Side-chain requirements of a minibinder against a nematode globin

This site asks a binder to cover aromatic and aliphatic side chains and a glycine-rich loop while accommodating the polar and charged groups among them. The target was a globin domain-containing protein from Rhabditida, and the binder was a three-helix miniprotein of 67 residues. All structures and outcomes described here were model predictions, not experimental results.

Target sequence: MLGQQELQFFFRLPAVIHDERDWRSTLASFKETFSEINMPMKEFNKVTDAFLAAMKKNAGGVSAEQKKEWEALLSKAYDDMKKWGWY

Starting binder, the initial lead: MNESDEYVLKYLRSFSKDNLEAFAKSVREELEELKSSPDPDDPSTQFFIRFFEFLLDYIIFVLKQMQ

Predicted starting complex, target first:
Amino acid sequence: MLGQQELQFFFRLPAVIHDERDWRSTLASFKETFSEINMPMKEFNKVTDAFLAAMKKNAGGVSAEQKKEWEALLSKAYDDMKKWGWY
Amino acid sequence: MNESDEYVLKYLRSFSKDNLEAFAKSVREELEELKSSPDPDDPSTQFFIRFFEFLLDYIIFVLKQMQ
Repeated sequence: MLGQQELQFFFRLPAVIHDERDWRSTLASFKETFSEINMPMKEFNKVTDAFLAAMKKNAGGVSAEQKKEWEALLSKAYDDMKKWGWY
Repeated sequence: MNESDEYVLKYLRSFSKDNLEAFAKSVREELEELKSSPDPDDPSTQFFIRFFEFLLDYIIFVLKQMQ
């Protein structure tokens, strides 16, 4: 179902960040989905911005360390996809 | 597939109940903001709404298991 698969891949990203093949393959699933719905891959930044916005409410249970780790991981995802020419 | 759920559930189960309830509240607030968009039919907005609706469903599922 649209959105559910992408959520599942999104949370897989921390587990695969150090495995180049799996990292690229997991991000390629987003690229494939975005292509199917005619959404530019640069829209991935909006997904990450919205996710991080949900974490900014620190009374809301996400530690500053967890948020910082997600920010770094998602920044790497953006940089790699830009380097690969997927934008 | 149930293996696909594994990473979402593992992350959410690492929260305390109080923290996960707070996260659910934050996700609901983000959803309300998205649904109040001037152009709710925009493909990006629709994708984000569904993305966060699924996240909220997973959070609620885990919260029910903590009771």

Trial 1. The predicted binding call for F23W/R50H/F54Y was a loss. In the current lead, Phe23 of helix 2 rested on target Ala54 and Val62 and shared a backbone hydrogen bond with target Gly60. On binder helix 3, Arg50 grazed target Leu2, and Phe54 lay against target Met1, Gly3 and Gln4. The variant could not be placed reliably, so the cause remained unresolved.

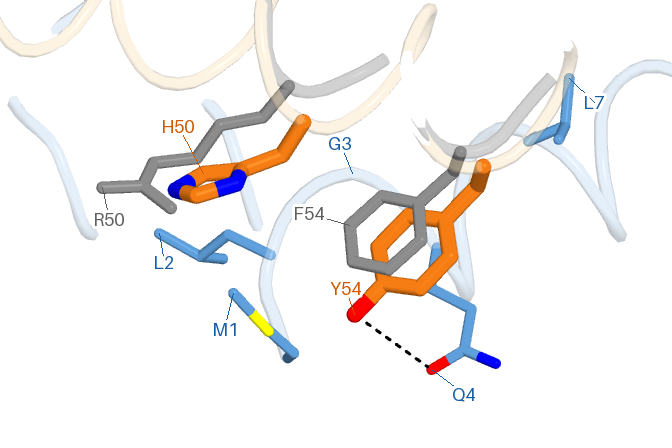
F54Y and R50H are shown with target Met1, Leu2, Gly3, Gln4 and Leu7, with old side chains gray, new ones orange and target residues blue. Only one of the repeated predictions is pictured each time, with dashes for its possible hydrogen bonds; the text follows the consensus of the predictions, so the two can differ.

Trial 2. Relative to the current lead, D5H/V8M/E29Y made the modelled interaction weaker. On binder helix 1, His5 lost the hydrogen bond from Asp5 to target Gln8, while Met8 kept the valine's contacts with target Gln8 and Phe11 and added Leu7. On helix 2, Tyr29 packed and hydrogen-bonded with target Lys57, which Glu29 had hardly reached. Binder Tyr7 lost its packing against target Phe11, suggesting that the longer methionine disturbed its neighbour.

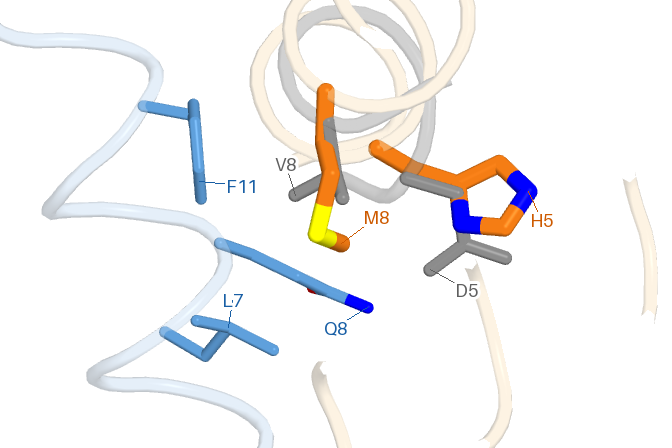
V8M and D5H are shown with target Leu7, Gln8 and Phe11.

Trial 3. Against the current lead, D5I/V8S/A22N was predicted to give a far poorer binder. No dependable pose emerged. Serine would cover target Phe11 less well than binder Val8, asparagine might crowd target Gly60 where binder Ala22 had fitted, and isoleucine could not repeat the side-chain hydrogen bond to target Gln8. These possible costs were not separated.

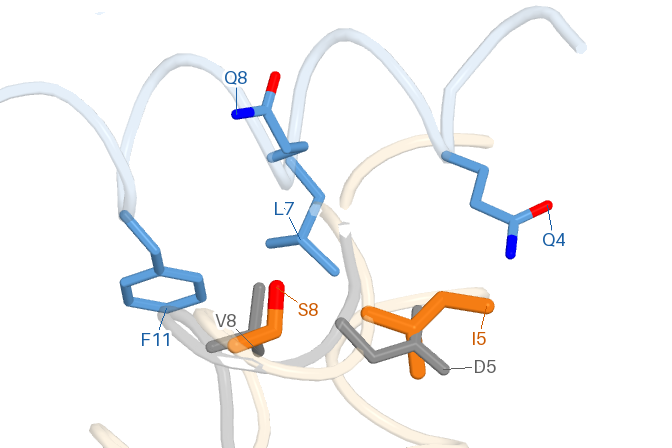
V8S and D5I are shown with target Gln4, Leu7, Gln8 and Phe11.

Trial 4. The computed binding call for S4D/S44Y/F54R was a loss. Binder Asp4 kept the serine's contact with target Gln8 and added a salt bridge to Arg12. On helix 3, Tyr44 lay against target Met39 and Glu43 without the hydrogen bond that Ser44 had made to Glu43, and binder Arg54 exchanged target Met1 and Gly3 for Leu7. The helix 3 changes may have outweighed any benefit from the new charge pair.

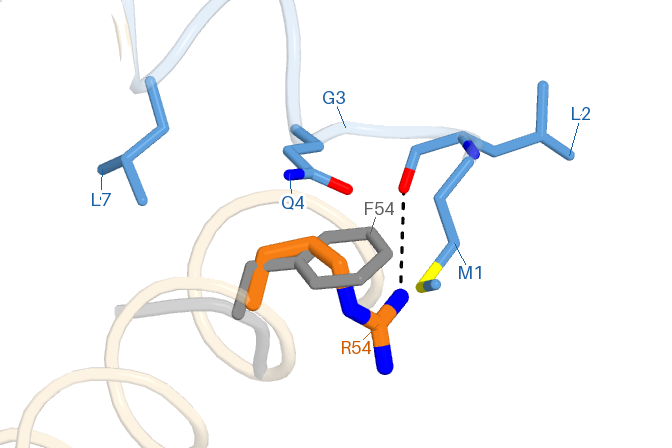
F54R is shown with target Met1, Leu2, Gly3, Gln4 and Leu7.

Trial 5. F47W/F52M/F54T left the modelled interaction about as strong as in the current lead, and was not kept. Binder Trp47 retained the contacts of Phe47 with target Glu6, Phe34, Ile37, Met39 and Val47 and also reached Phe30. Binder Met52 largely gave up the packing of Phe52 on target Ala50 and Phe51, while binder Thr54 met target Gly3 and Leu7. The hydrogen bond to target Glu43 also disappeared, so gains and losses may have cancelled.

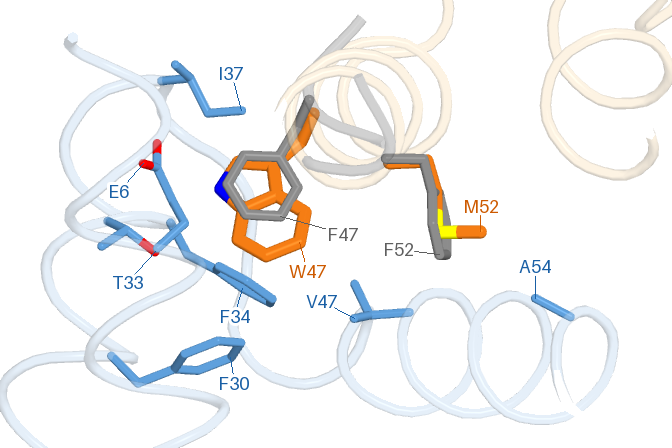
F47W and F52M are shown with target Glu6, Phe30, Thr33, Phe34, Ile37, Val47 and Ala54.

Trial 6. V27D/E29M/Y58E was predicted to give a much poorer binder than the current lead. Binder Tyr58, on helix 3, had packed against target Leu7 and hydrogen-bonded to Gln4 and Gln8, whereas binder Val27 and Glu29 had only brushed target Ala54 and Lys57, respectively. The variant had no reliable pose. Losing the ring and placing carboxylates near nonpolar surface were both plausible costs.

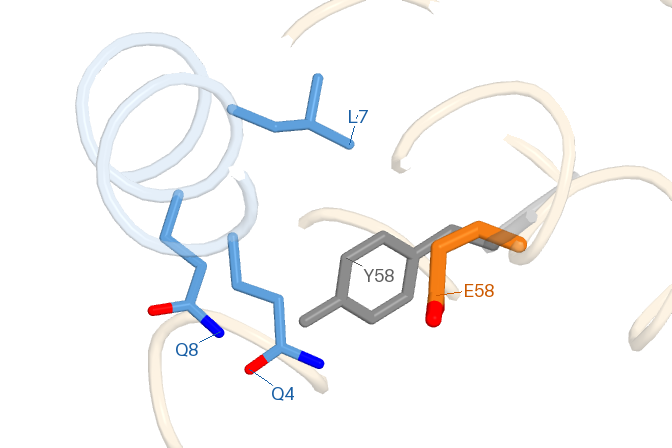
Y58E is shown with target Gln4, Leu7 and Gln8.

Trial 7. The predicted binding call for D57S was essentially no change. Neither aspartate nor serine at this helix 3 position made lasting contact with the target, which probably explained the indifference. Binder Asp57 was retained.

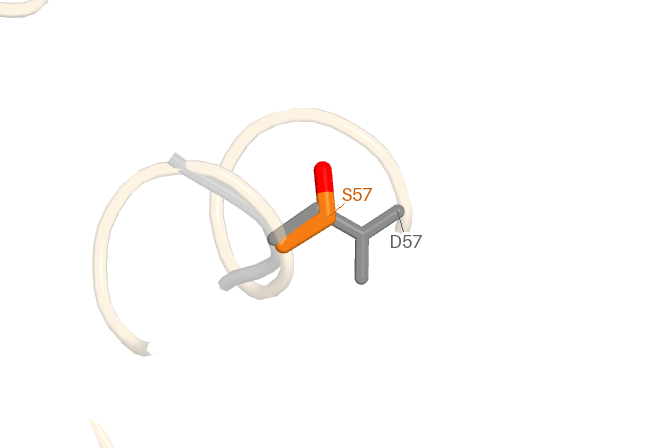
D57S is shown, with no target residue close enough to be drawn.

Trial 8. Relative to the current lead, Y11V/S44M/F48W weakened the modelled interaction. Binder Val11, on helix 1, still touched target Phe11 but lost the tyrosine's packing and hydrogen bond with target Trp70. Binder Met44 kept target Met39 but lost the bond to Glu43, and binder Trp48 met target Lys46 and Val47 as Phe48 had. Removal of the hydroxyl groups was a possible cause, although no mutation was isolated.

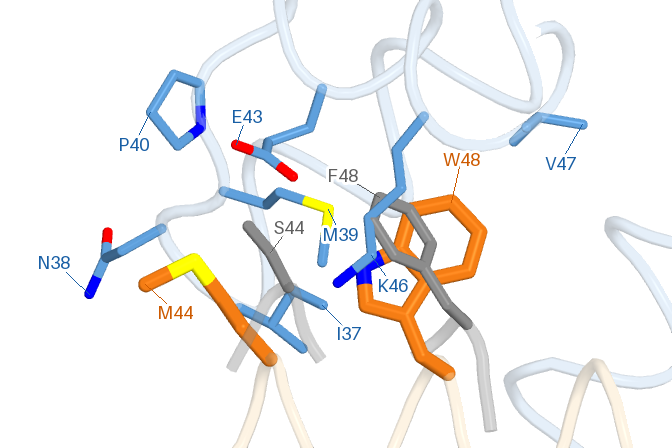
F48W and S44M are shown with target Ile37, Asn38, Met39, Pro40, Glu43, Lys46 and Val47.

Trial 9. Against the current lead, A22H/S26M/F51W was predicted to leave a far poorer binder. Binder Ala22 and Ser26 had sat against target Gly60 and Ala54, respectively, and binder Phe51 among target Glu6, Leu7, Phe10 and Val47. Each mutation enlarged a residue already in contact, which suggested crowding, but no trustworthy pose was available to confirm it.

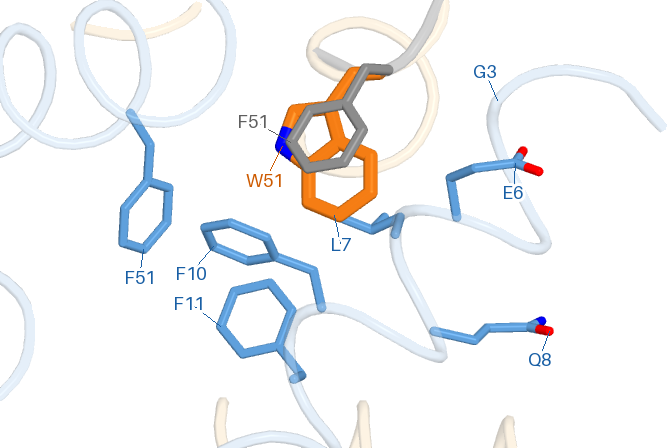
F51W is shown laid onto the earlier design's pose, with target Gly3, Glu6, Leu7, Gln8, Phe10, Phe11 and Phe51.

Trial 10. The computed binding call for S4G/D5R/E33K was a gain, and the variant became the current lead. Binder Gly4 and Arg5 only grazed target Gln8, giving up the packing of Ser4 and the hydrogen bond of Asp5, which thus appeared dispensable. Binder position 33 made no steady contact before or after. Binder Leu55 gained packing against target Phe51, but the mutated residues' own contacts did not explain the improvement.

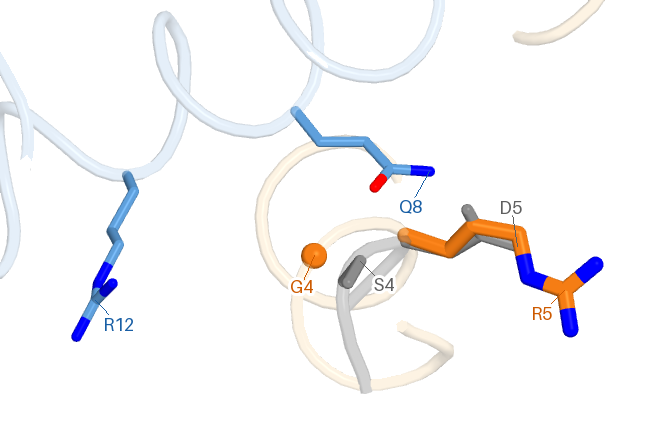
S4G and D5R are shown with target Gln8 and Arg12.

Trial 11. Relative to the current lead, Y7Q/A22E/P43K made the modelled interaction far weaker. Binder Tyr7 had covered target Phe11, Arg12 and Ala15, all of which Gln7 scarcely reached. Binder Glu22 pressed against target Gly60, where the alanine had only skimmed the loop, and binder Lys43 stayed marginal near target Met39, like the proline. The missing ring and the larger, charged residue at the loop were both plausible causes.

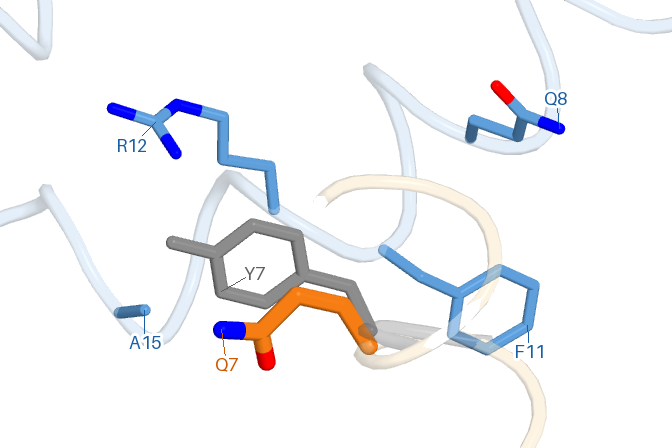
Y7Q is shown with target Gln8, Phe11, Arg12 and Ala15.

Trial 12. L34Y was predicted to leave binding about unchanged from the current lead, and was not adopted. Tyr34 on binder helix 2 reached target Ala50, whereas Leu34 had no persistent contact. Binder Leu55 meanwhile lost target Phe51, perhaps offsetting the addition.

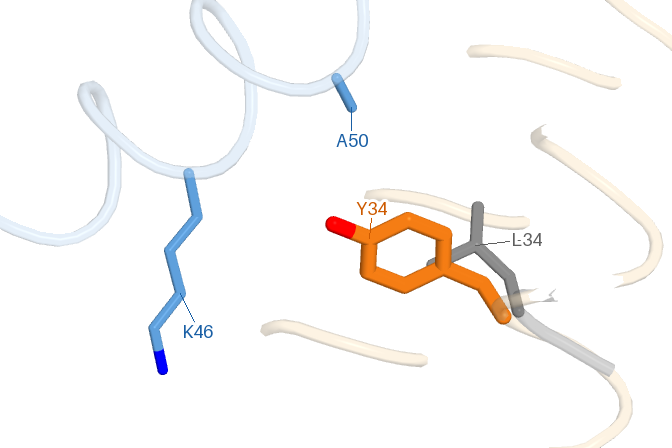
L34Y is shown with target Lys46 and Ala50.

Trial 13. The predicted binding call for S44D was a loss. Binder Ser44 had hydrogen-bonded to target Glu43, and aspartate instead set a negative charge beside that carboxylate. Repulsion was a likely cost of this lone mutation. Tyrosine and methionine had also removed the bond in losing variants, consistent with a preference for a small, neutral donor.

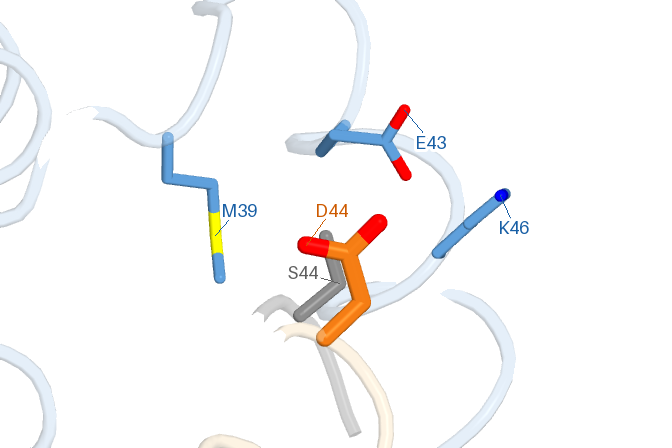
S44D is shown with target Met39, Glu43 and Lys46.

Trial 14. Relative to the current lead, M1S strengthened the modelled interaction, and it was carried forward. Binder Met1 had made no stable contact, whereas Ser1 formed a backbone hydrogen bond to target Gln8. The smaller side chain may have helped indirectly, by letting the N-terminus settle against the target.

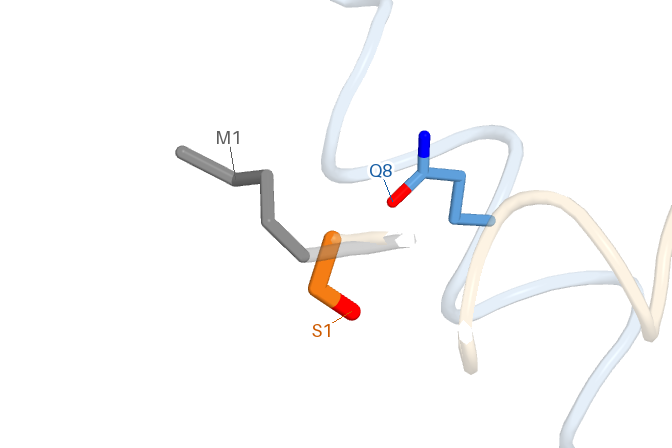
M1S is shown with target Gln8.

Trial 15. Against the current lead, A22G/F48I/F54Y was predicted to give a better binder, and all three mutations were kept. Binder Gly22 lightly touched target Ala59 and Gly61 instead of Asn58. Binder Ile48 added target Ala50 to the phenylalanine's contacts with Lys46 and Val47, and binder Tyr54 stayed on target Gly3 and Gln4. Binder Glu30 gained a salt bridge to target Lys56, although binder Lys33 also approached that positive charge. A closer fit at positions 22 and 48 was plausible, but no single mutation could be credited.

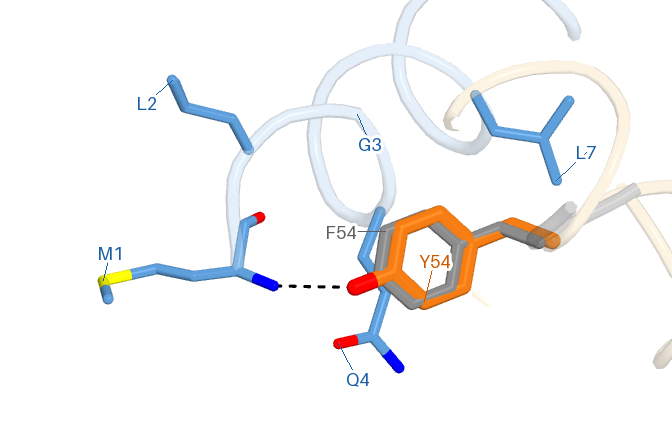
F54Y is shown with target Met1, Leu2, Gly3, Gln4 and Leu7.

Trial 16. The computed binding call for Y11L was a large loss. Binder Leu11 still packed against target Phe11 and Trp70 but could not hydrogen-bond to Trp70. As with valine earlier, nonpolar contact seemed an inadequate substitute for the tyrosine's ring and hydroxyl. The salt bridge from binder Glu30 to target Lys56 was also lost.

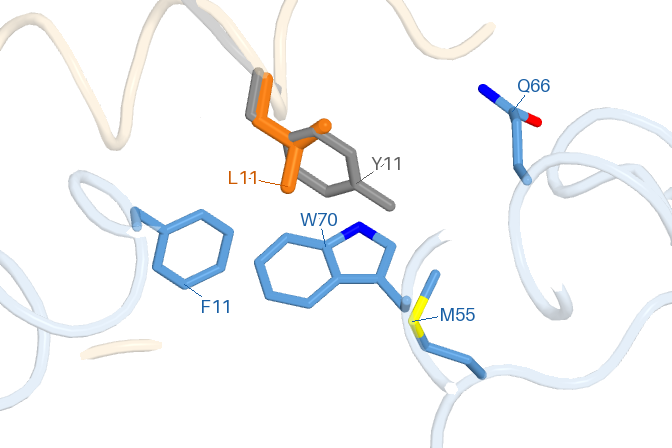
Y11L is shown with target Phe11, Met55, Gln66 and Trp70.

Trial 17. Relative to the current lead, N19S/P43K/R50H made the modelled interaction neither clearly stronger nor weaker, and it was not kept. Binder Ser19 replaced the packing of Asn19 on target Gly60 and Gly61 with a hydrogen bond to the Gly60 backbone. Binder Lys43, unlike the proline, bonded to the backbone of target Ile37, and binder His50, like the arginine, hardly reached target Leu2. Loss of the salt bridge from binder Glu30 to target Lys56 may have balanced the new bonds.

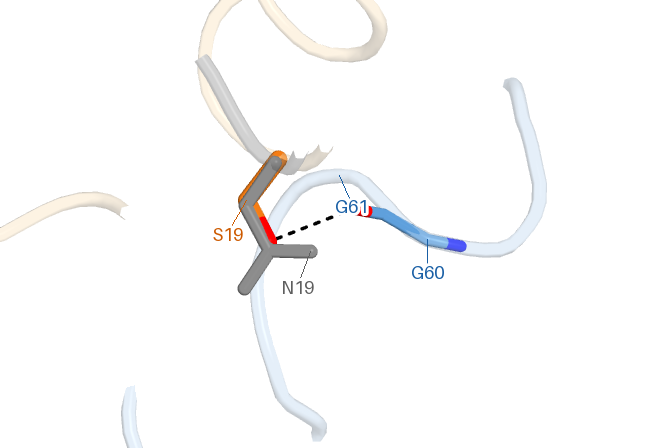
N19S is shown with target Gly60 and Gly61.

The best design overall came from trial 15 and carried M1S/S4G/D5R/A22G/E33K/F48I/F54Y. It was predicted to bind far better than the start, and its interface was modelled with confidence.

Final binder: SNEGREYVLKYLRSFSKDNLEGFAKSVREELEKLKSSPDPDDPSTQFIIRFFEYLLDYIIFVLKQMQ

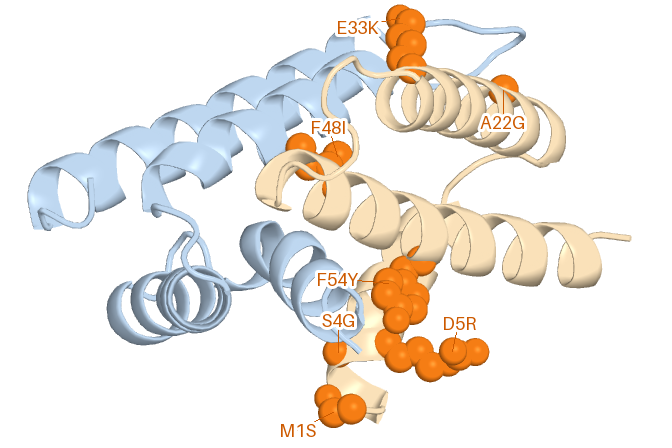
The whole final complex is shown with the target pale blue, the binder pale orange and the side chains that differ from the start as orange spheres.

The predictions favored a broad nonpolar face with a few well-placed polar groups. On binder helix 1, the clearest requirement was tyrosine at position 11, packing on target Phe11 and Trp70 and bonding to the latter. Grouped mutations also supported an aromatic ring at binder position 7 and a compact hydrophobe at 8, while serine at 1 helped on its own. On helix 3, binder Phe47, Ile48, Phe51, Phe52 and Leu55 covered the patch around target Leu7, Phe10, Phe34, Val47 and Ala50. Binder Tyr54 and Tyr58 met the target's N-terminal region, and a small, neutral donor at binder position 44 suited target Glu43. On helix 2, the models favored Phe23 against target Ala54 and Val62, small residues at binder positions 22 and 26, and glutamates near target Lys56, although none was tested alone.

The predictions disfavored an aliphatic residue at binder position 11 and a negative charge at 44. With less certainty, they argued against added bulk at 22, 26 and 51 and carboxylates at 27 and 58. Extra contacts did not reliably improve predicted binding when existing ones were lost.